Scientist: The target is a 4'-phosphopantetheinyl transferase domain-containing protein from Cafeteria roenbergensis, possibly just one domain of it: MIGGAVRSIGADVCHSGRVMRVWRRYGRRFETRSLHPNEVAALRSLEREGADEDRIATFLGGRWAAKEAVYKAVGGYRLLFPEIEVVAAAAAASDEVVRMPQPLVTLPLSGFGPRIKLHGASLAAAEAMGVKKVLLSLSHDASTIFAVAAALEAHGRS

The starting design is a 68-residue minibinder: DDELDRLLNLLFQEAYERGKDNDEAAFDARIEVWFAYDDIVEDDDLSDEEKAAALMELLEEIRRQARR

The two are predicted to dock like this:
């Protein structure tokens, strides 16, 4: 059970084919509007590795669903998608946990799963609303991706 | 530049309200707003004043649609 107080929860269902069609149409314009630079770098790495369209679609759809869920959980106030970074378990363990063998897109157990990192004005906005941390869970079946985000408040006696 | 970011964020919020009970509609609304915004601000044939006016019209149209 989570020990902190849950302020609110957001969820999103995303069909990855839909995101893929937008990405093919708008290319970098879509990437700039929807992705943090680290996520763009991860996308370029996937392309360099020869990832097929399904893997790219799952990556983009997962990022979309996660950011929308976070937007809903925090309340959407001044949040920008590029400032909502989804840090994959493998990416989060990059320099310090290079021995992690798990696939990047596997839905992990709690504590090993993707994390949310807020940046810039979006971080400031979330803090101003009393949000201490945002938890994330992703799941997918075929091309359907489901995300749930929980905004935990910094509620205390301090 | 801070004002443009603020206006973009307001456009996103209003478009989201239009589709908040339907994730597919919310997706479509964000895509429409993002690229309508970009098409205006990247149009070299528009003056800064014309860009600002077009963005305000976009915001008003989205707000009108959200109240339906």
């Amino acid at each position: 059970m989570i020990g902190g107080a849950v302020r609110s929860i957001g969820a999103d269902v995303c069909h990855s084919g839909r995101v893929m069609r937008v990405w093919r149409r708008y290319g970098r314009r879509f990437e700039t509007r929807s992705l943090h630079p680290n996520e763009v770098a991860a996308l370029r790495s996937l392309e360099r590795e020869g990832a097929d369209e399904d893997r790219i679609a799952t990556f983009l759809g997962g990022r979309w669903a996660a950011k929308e869920a976070v937007y809903k959980a925090v309340g959407g106030y001044r949040l920008l998608f590029p400032e909502i970074e989804v840090v994959a378990a493998a990416a989060a363990a990059s320099d310090e946990v290079v021995r992690m063998p798990q696939p990047l897109v596997t839905l992990p157990l709690s504590g090993f799963g993707p994390r949310i990192k807020l940046h810039g004005a979006s971080l400031a906005a979330a803090e101003a609303m009393g949000v201490k941390k945002v938890l994330l869970s992703l799941s997918h079946d075929a091309s359907t991706i489901f995300a749930v985000a929980a905004a935990l408040e910094a509620h205390g006696r301090s | 530049d801070d004002e443009l970011d603020r206006l973009l964020n307001l456009l996103f919020q209003e478009a989201y309200e239009r589709g908040k009970d339907n994730d597919e509609a919310a997706f479509d609304a964000r895509i429409e707003v993002w690229f309508a915004y970009d098409d205006i601000v990247e149009d070299d044939d528009l003056s800064d004043e014309e860009k600002a006016a077009a963005l305000m019209e976009l915001l008003e149209e989205i707000r009108r649609q959200a109240r339906r």

What does the site look like?

Colleague: The target's helices present the aromatics Y26, F30, W64, Y71 and F81 among the charged R18, R29, R33, E68 and K72. A strand adds D12, V13 and H15, and a loop runs from G76 to L80. The binder meets them with its first and second helices. All the structures and binding effects here are computed, not measured.

Scientist: Start on the binder's second helix. Does the F35→Y mutant bind less well than the starting design?

Colleague: Yes, it is predicted to bind less well. F35 rests against the target's Y26, R29 and F30. Tyrosine keeps Y26 and R29 but trades the packing against F30 for a hydrogen bond to its backbone, probably a poor exchange in a largely nonpolar spot. The starting design remains the current lead.

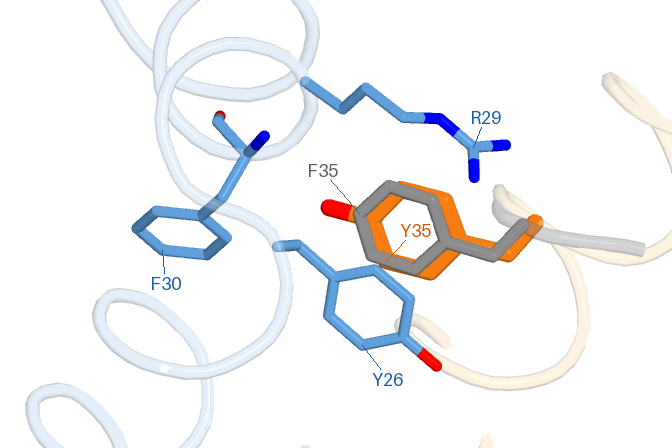
F35→Y near the target's Y26, R29 and F30, with the old side chain gray, the new one orange and target residues blue. In every panel, a dashed line is a polar contact in that particular model; some don't hold up in repeat predictions, and the text doesn't count them.

Scientist: Is E24→D likely to gain or lose affinity?

Colleague: Likely neither, so E24 stays. The shorter acid keeps the salt bridge to the target's R18 and adds a hydrogen bond to H15, while the binder's W34 loses contact with the target's F30. Either acid seems to serve.

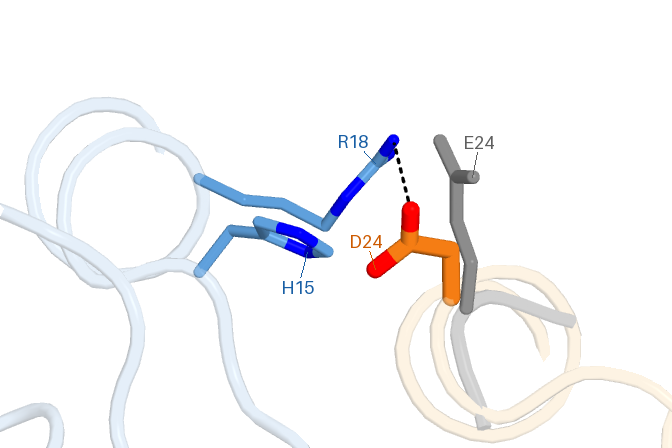
E24→D beside the target's H15 and R18.

Scientist: Would W34→D make the binder better?

Colleague: Probably not; it looks far worse in the prediction. W34 lies against the target's F30, R33, S34, W64 and F81, and with aspartate the complex cannot be placed reliably. A small, charged side chain presumably suits those aromatic neighbors badly.

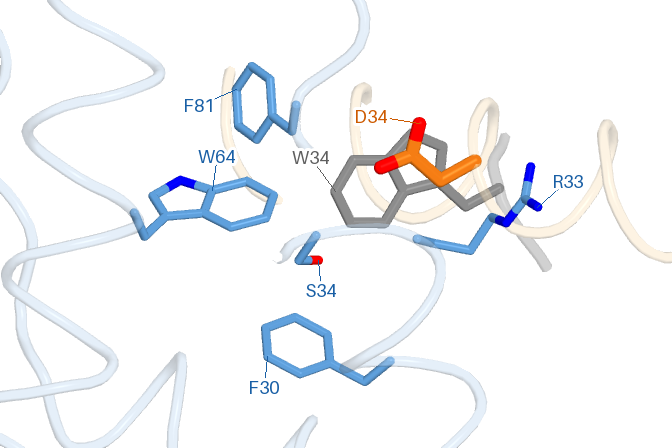
W34→D among the target's F30, R33, S34, W64 and F81.

Scientist: Does it bind better with N9→S, on the first helix?

Colleague: No, predicted binding is worse. N9 leans on R78 in the target's loop, whereas serine only grazes Y77, R78 and L80. It may be too small to meet the loop properly, and a new contact between the binder's E24 and the target's H15 doesn't compensate.

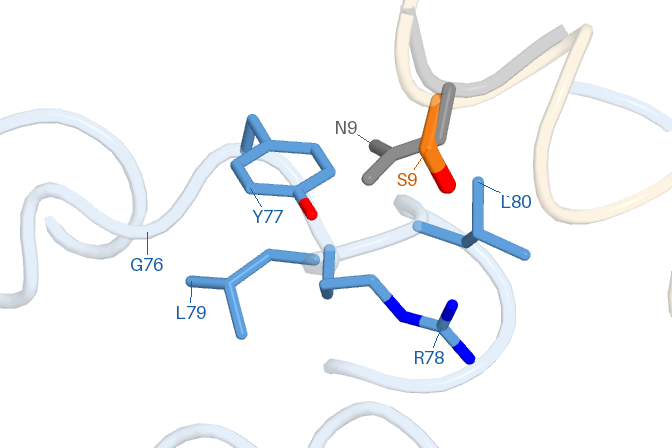
N9→S facing the target's loop from G76 to L80.

Scientist: True or false: L8→R/W34→L would outperform the current lead.

Colleague: True in the prediction, and it becomes the current lead. On the first helix, L8 only brushes the target's R33, while arginine lies against L80. Leucine at 34 keeps R33 but gives up tryptophan's aromatic partners. Meanwhile the binder's D38 gains a salt bridge to the target's R29 and rests against R33. Neither edit can take the credit alone, but position 34 evidently needn't be aromatic.

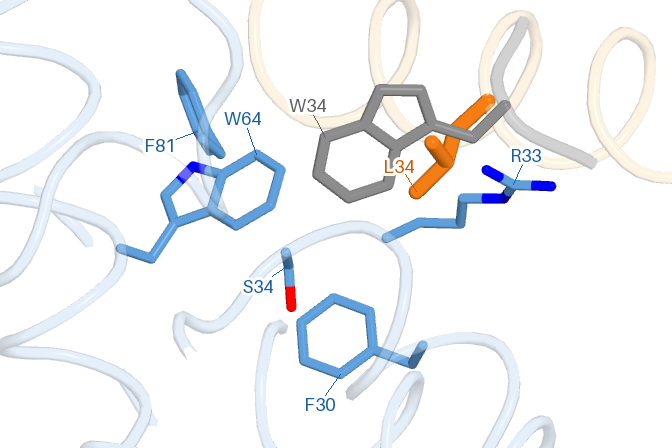
W34→L with the target's F30, R33, S34, W64 and F81.

Scientist: True or false: R6→E/N9→V would favor binding.

Colleague: False; it is predicted to disfavor binding strongly. On the first helix, R6 has no lasting partner, and glutamate there forms a salt bridge with the target's R78. Valine at 9 touches Y77 as well as R78. Elsewhere, the binder's E24 leaves the target's H15, and its R30 leaves W64. These contacts don't readily explain so large a drop.

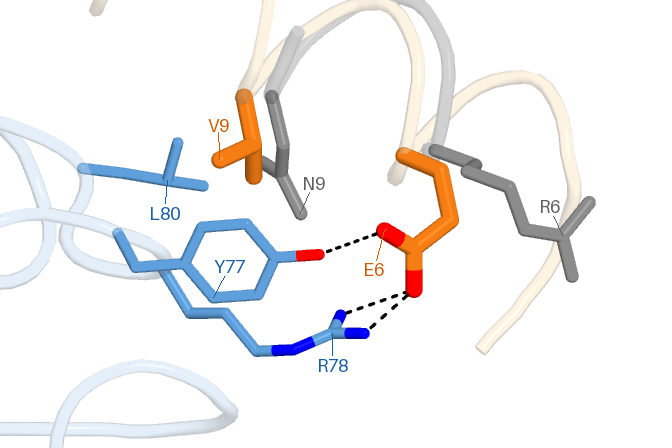
R6→E/N9→V near the target's Y77, R78 and L80.

Scientist: Does Y16→A/D28→E bind less well than the current lead?

Colleague: Yes, far less well by prediction, with no dependable binding arrangement. Y16, on the first helix, lies against the target's Y71 and K72, and D28, on the second, pairs with R18. Removing a whole ring seems more disruptive than lengthening an acid, but this mutant can't separate the two.

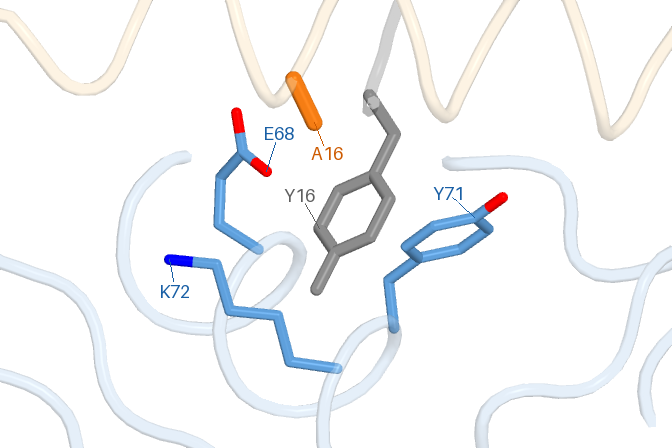
Y16→A by the target's E68, Y71 and K72.

Scientist: Is F27→L/R30→W likely to gain or lose affinity?

Colleague: Likely to lose a great deal, and no convincing complex emerges. Both residues are central on the second helix. F27 nestles among the target's R18, V19, V22 and W64, while R30 lies against W64 and F81 and forms a salt bridge with E68. Leucine may underfill the first spot, and tryptophan brings bulk but no charge to the second. Either could be responsible.

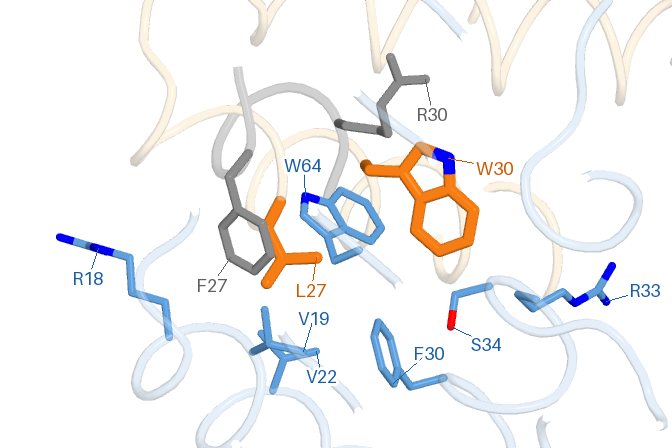
F27→L/R30→W with the target's R18, V19, V22, F30, R33 and W64.

Scientist: Would R8→V/F35→W improve things?

Colleague: Probably not; it looks far worse, and the prediction settles on no trustworthy placement. In the current lead, R8 touches the target's L80, and F35 fits among V22, Y26, R29 and F30. Valine may fall short of L80, or tryptophan may crowd its neighbors.

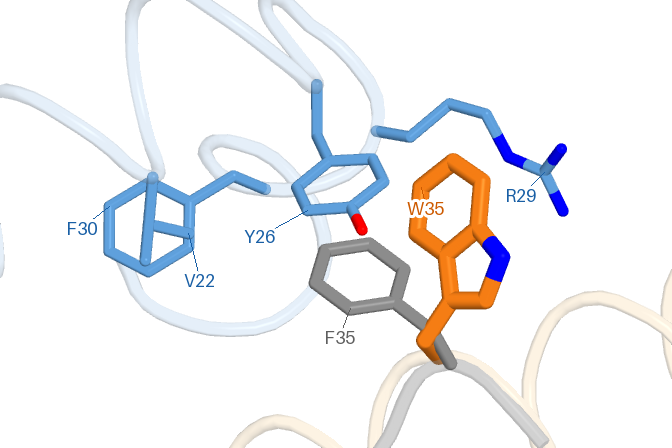
R8→V/F35→W, showing position 35 with the target's V22, Y26, R29 and F30.

Scientist: Does it bind better with E24→D/F35→M?

Colleague: No, about the same in the prediction, so neither is kept. Position 24 swaps its hydrogen bond to the target's H15 for a salt bridge to R18, while the binder's D28 loses its own bridge to R18. Methionine keeps Y26 and R29, adds R33 and a backbone hydrogen bond to R29, and leaves V22 and F30. The gains and losses may cancel.

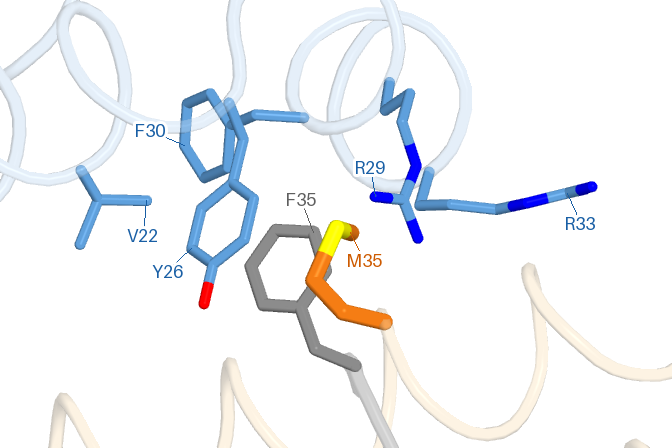
E24→D/F35→M, showing position 35 with the target's V22, Y26, R29, F30 and R33.

Scientist: True or false: R30→L would outperform the current lead.

Colleague: False, it is expected to underperform. Leucine still touches the target's W64 but loses F81 and the salt bridge to E68. The binder shifts, making some new contacts, but its D23 loses a hydrogen bond to the backbone of the target's V13 and its Y16 leaves K72. This suggests arginine's charge and reach help hold the binder in place.

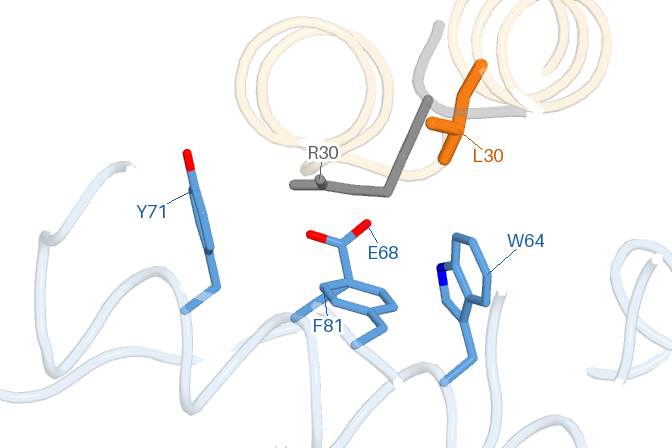
R30→L near the target's W64, E68, Y71 and F81.

Scientist: True or false: F35→H would favor binding.

Colleague: False; it is predicted to disfavor binding heavily, leaving the binder without a well-defined position. Histidine puts a polar ring where phenylalanine meets the target's V22, Y26, R29 and F30. Together with the tyrosine result, that suggests this spot dislikes polar groups.

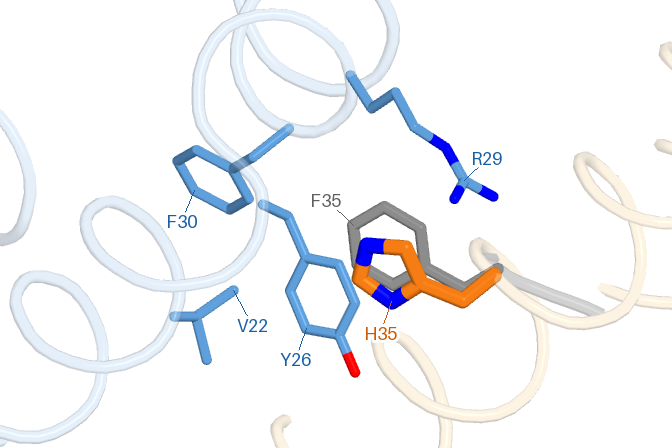
F35→H amid the target's V22, Y26, R29 and F30.

Scientist: Does A26→L bind less well than the current lead?

Colleague: No, it is predicted to bind far better and becomes the current lead. A26, on the binder's second helix, makes no consistent contact, whereas leucine reaches the target's E68. It plausibly fills empty space along that glutamate, which also pairs with the binder's R30. The gain comes despite the binder's N9 slipping off the target's R78.

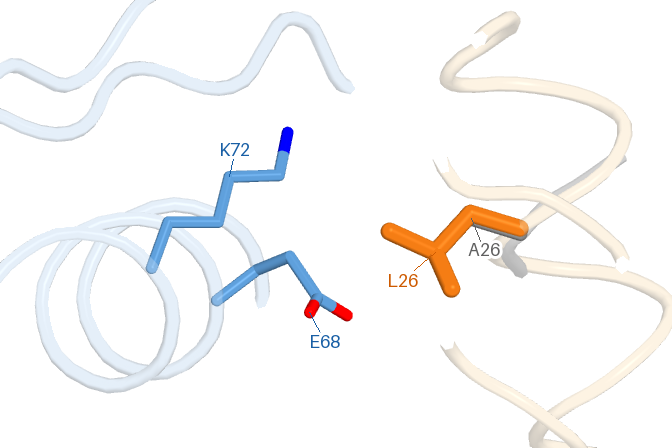
A26→L beside the target's E68 and K72.

Scientist: Is Q13→H/R30→N likely to gain or lose affinity?

Colleague: Likely to lose a lot. On the first helix, histidine touches the target's Y77 as glutamine does, though the binder's Y16 and E17 lose hold of that tyrosine. Asparagine at 30 keeps W64, loses Y71 and F81, and has only a hydrogen bond to E68 in place of the salt bridge. That fits a need for arginine, although the edit at 13 may contribute.

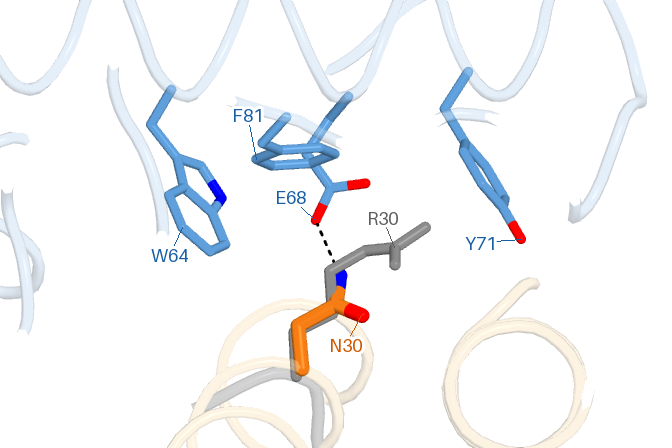
Q13→H/R30→N, showing position 30 with the target's W64, E68, Y71 and F81.

Scientist: Would N9→V/F35→M make the binder better?

Colleague: Probably, yes; predicted binding improves, and this becomes the current lead. N9 now only skims the target's loop, while valine sits against R78 and L80. Methionine keeps Y26 and F30, exchanging V22 and R29 for R33. The binder's Q13 also gains a hydrogen bond to the backbone of the target's Y77, and its L34 reaches W64. Both edits appear in earlier mutants that bring no predicted gain, so their value seems to depend on the surrounding sequence.

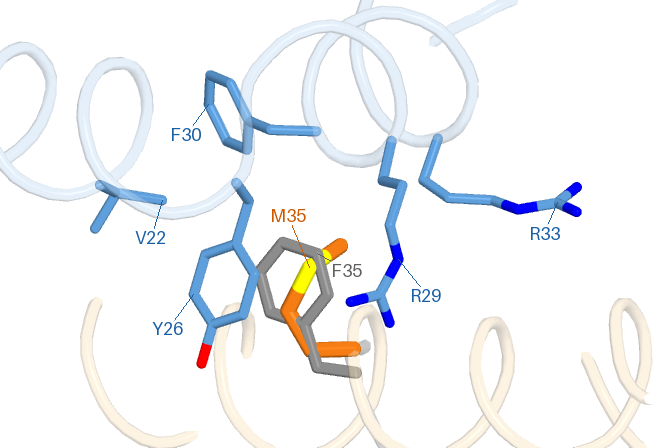
N9→V/F35→M, showing position 35 with the target's V22, Y26, R29, F30 and R33.

Scientist: Does it bind better with R8→E/L26→E?

Colleague: No, far worse by prediction. Glutamate at 8 keeps the target's L80 and removes a like-charge encounter with R33. Glutamate at 26, however, loses leucine's contact with the target's E68, and the binder's D23 lets go of D12 and V13. Repulsion from E68 is a plausible cause, though neither edit is isolated.

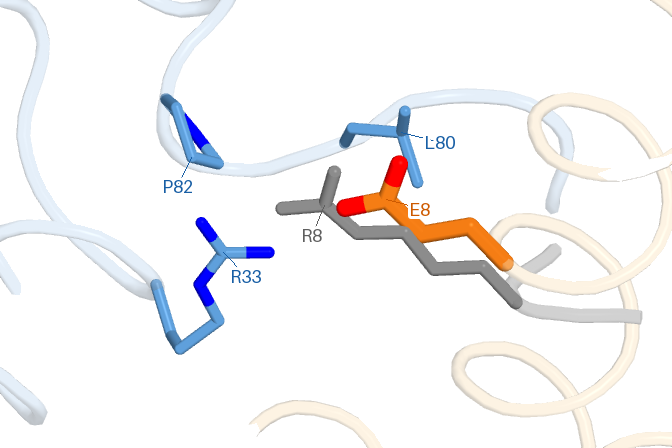
R8→E/L26→E, showing position 8 with the target's R33, L80 and P82.

Scientist: True or false: D28→Y/R30→M would outperform the current lead.

Colleague: False, it is expected to fall far short. Tyrosine still touches the target's R18, and methionine still touches W64, E68 and Y71, but the salt bridges to R18 and E68 both vanish. The binder's D23 also ends up near the like-charged E68. Contact alone apparently can't replace charge pairing at one or both positions.

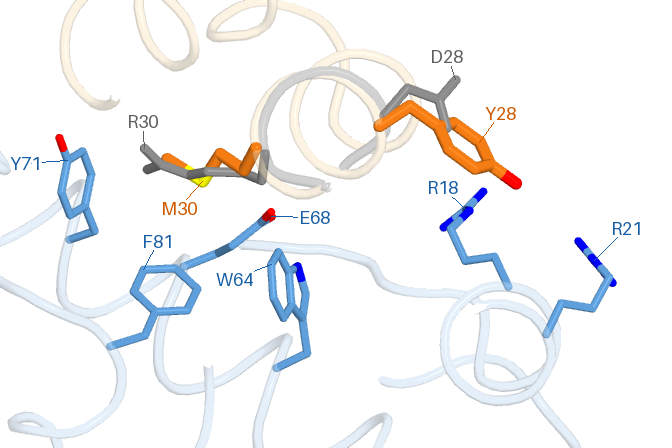
D28→Y/R30→M with the target's R18, R21, W64, E68, Y71 and F81.

Scientist: True or false: D39→E would favor binding.

Colleague: False; predicted binding is essentially unaffected, so D39 stays. Farther along the second helix, it forms a salt bridge with the target's R29, which glutamate hardly reaches. That bridge may matter little, perhaps because the binder's D38 also pairs with R29.

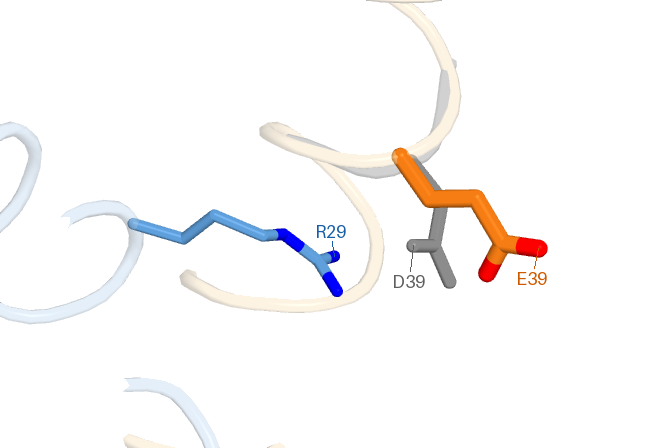
D39→E next to the target's R29.

Scientist: Which design is best overall?

Colleague: The one carrying L8→R/N9→V/A26→L/W34→L/F35→M, which is predicted to bind far better than the start, with a confidently modelled interface: DDELDRLRVLLFQEAYERGKDNDEALFDARIEVLMAYDDIVEDDDLSDEEKAAALMELLEEIRRQARR

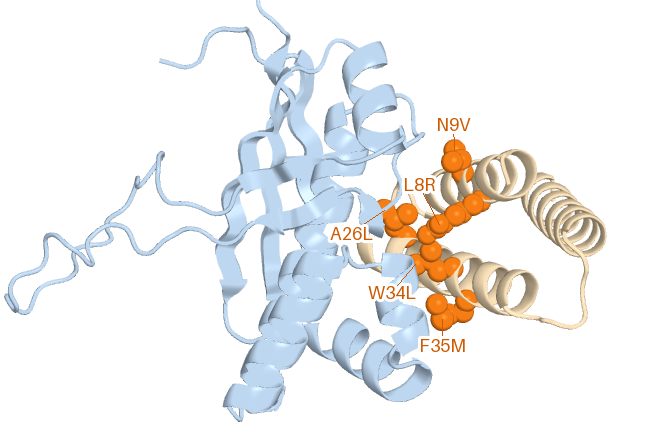
The whole final complex, with the target pale blue, the binder pale orange and side chains that differ from the start as orange spheres.

Scientist: So what does this target want from a binder?

Colleague: The predictions favor a second helix that combines nonpolar packing with well-placed charges. The clearest preferences are leucine at 26 and arginine at 30, both against the target's E68. The binder's F27 and I31 cover the target's V22 and W64, though neither is edited alone. Position 34 accepts leucine or tryptophan, and 35 accepts phenylalanine or methionine.

Around that core, the favored design keeps acids at 23, 24, 28 and 38, facing the target's K72, R18, R29 and R33. Either acid seems to do at 24 and 39. On the first helix, R8, V9, F12, Q13 and Y16 cover the target's surface from Y71 to F81, with much of the evidence coming from paired edits.

The predictions argue against aspartate at 34, polar rings at 35, serine at 9, replacing R30 and, less certainly, an acid at 26 or alanine at 16. They also caution against trusting an added hydrogen bond or salt bridge, since several mutants gain one and still fare worse.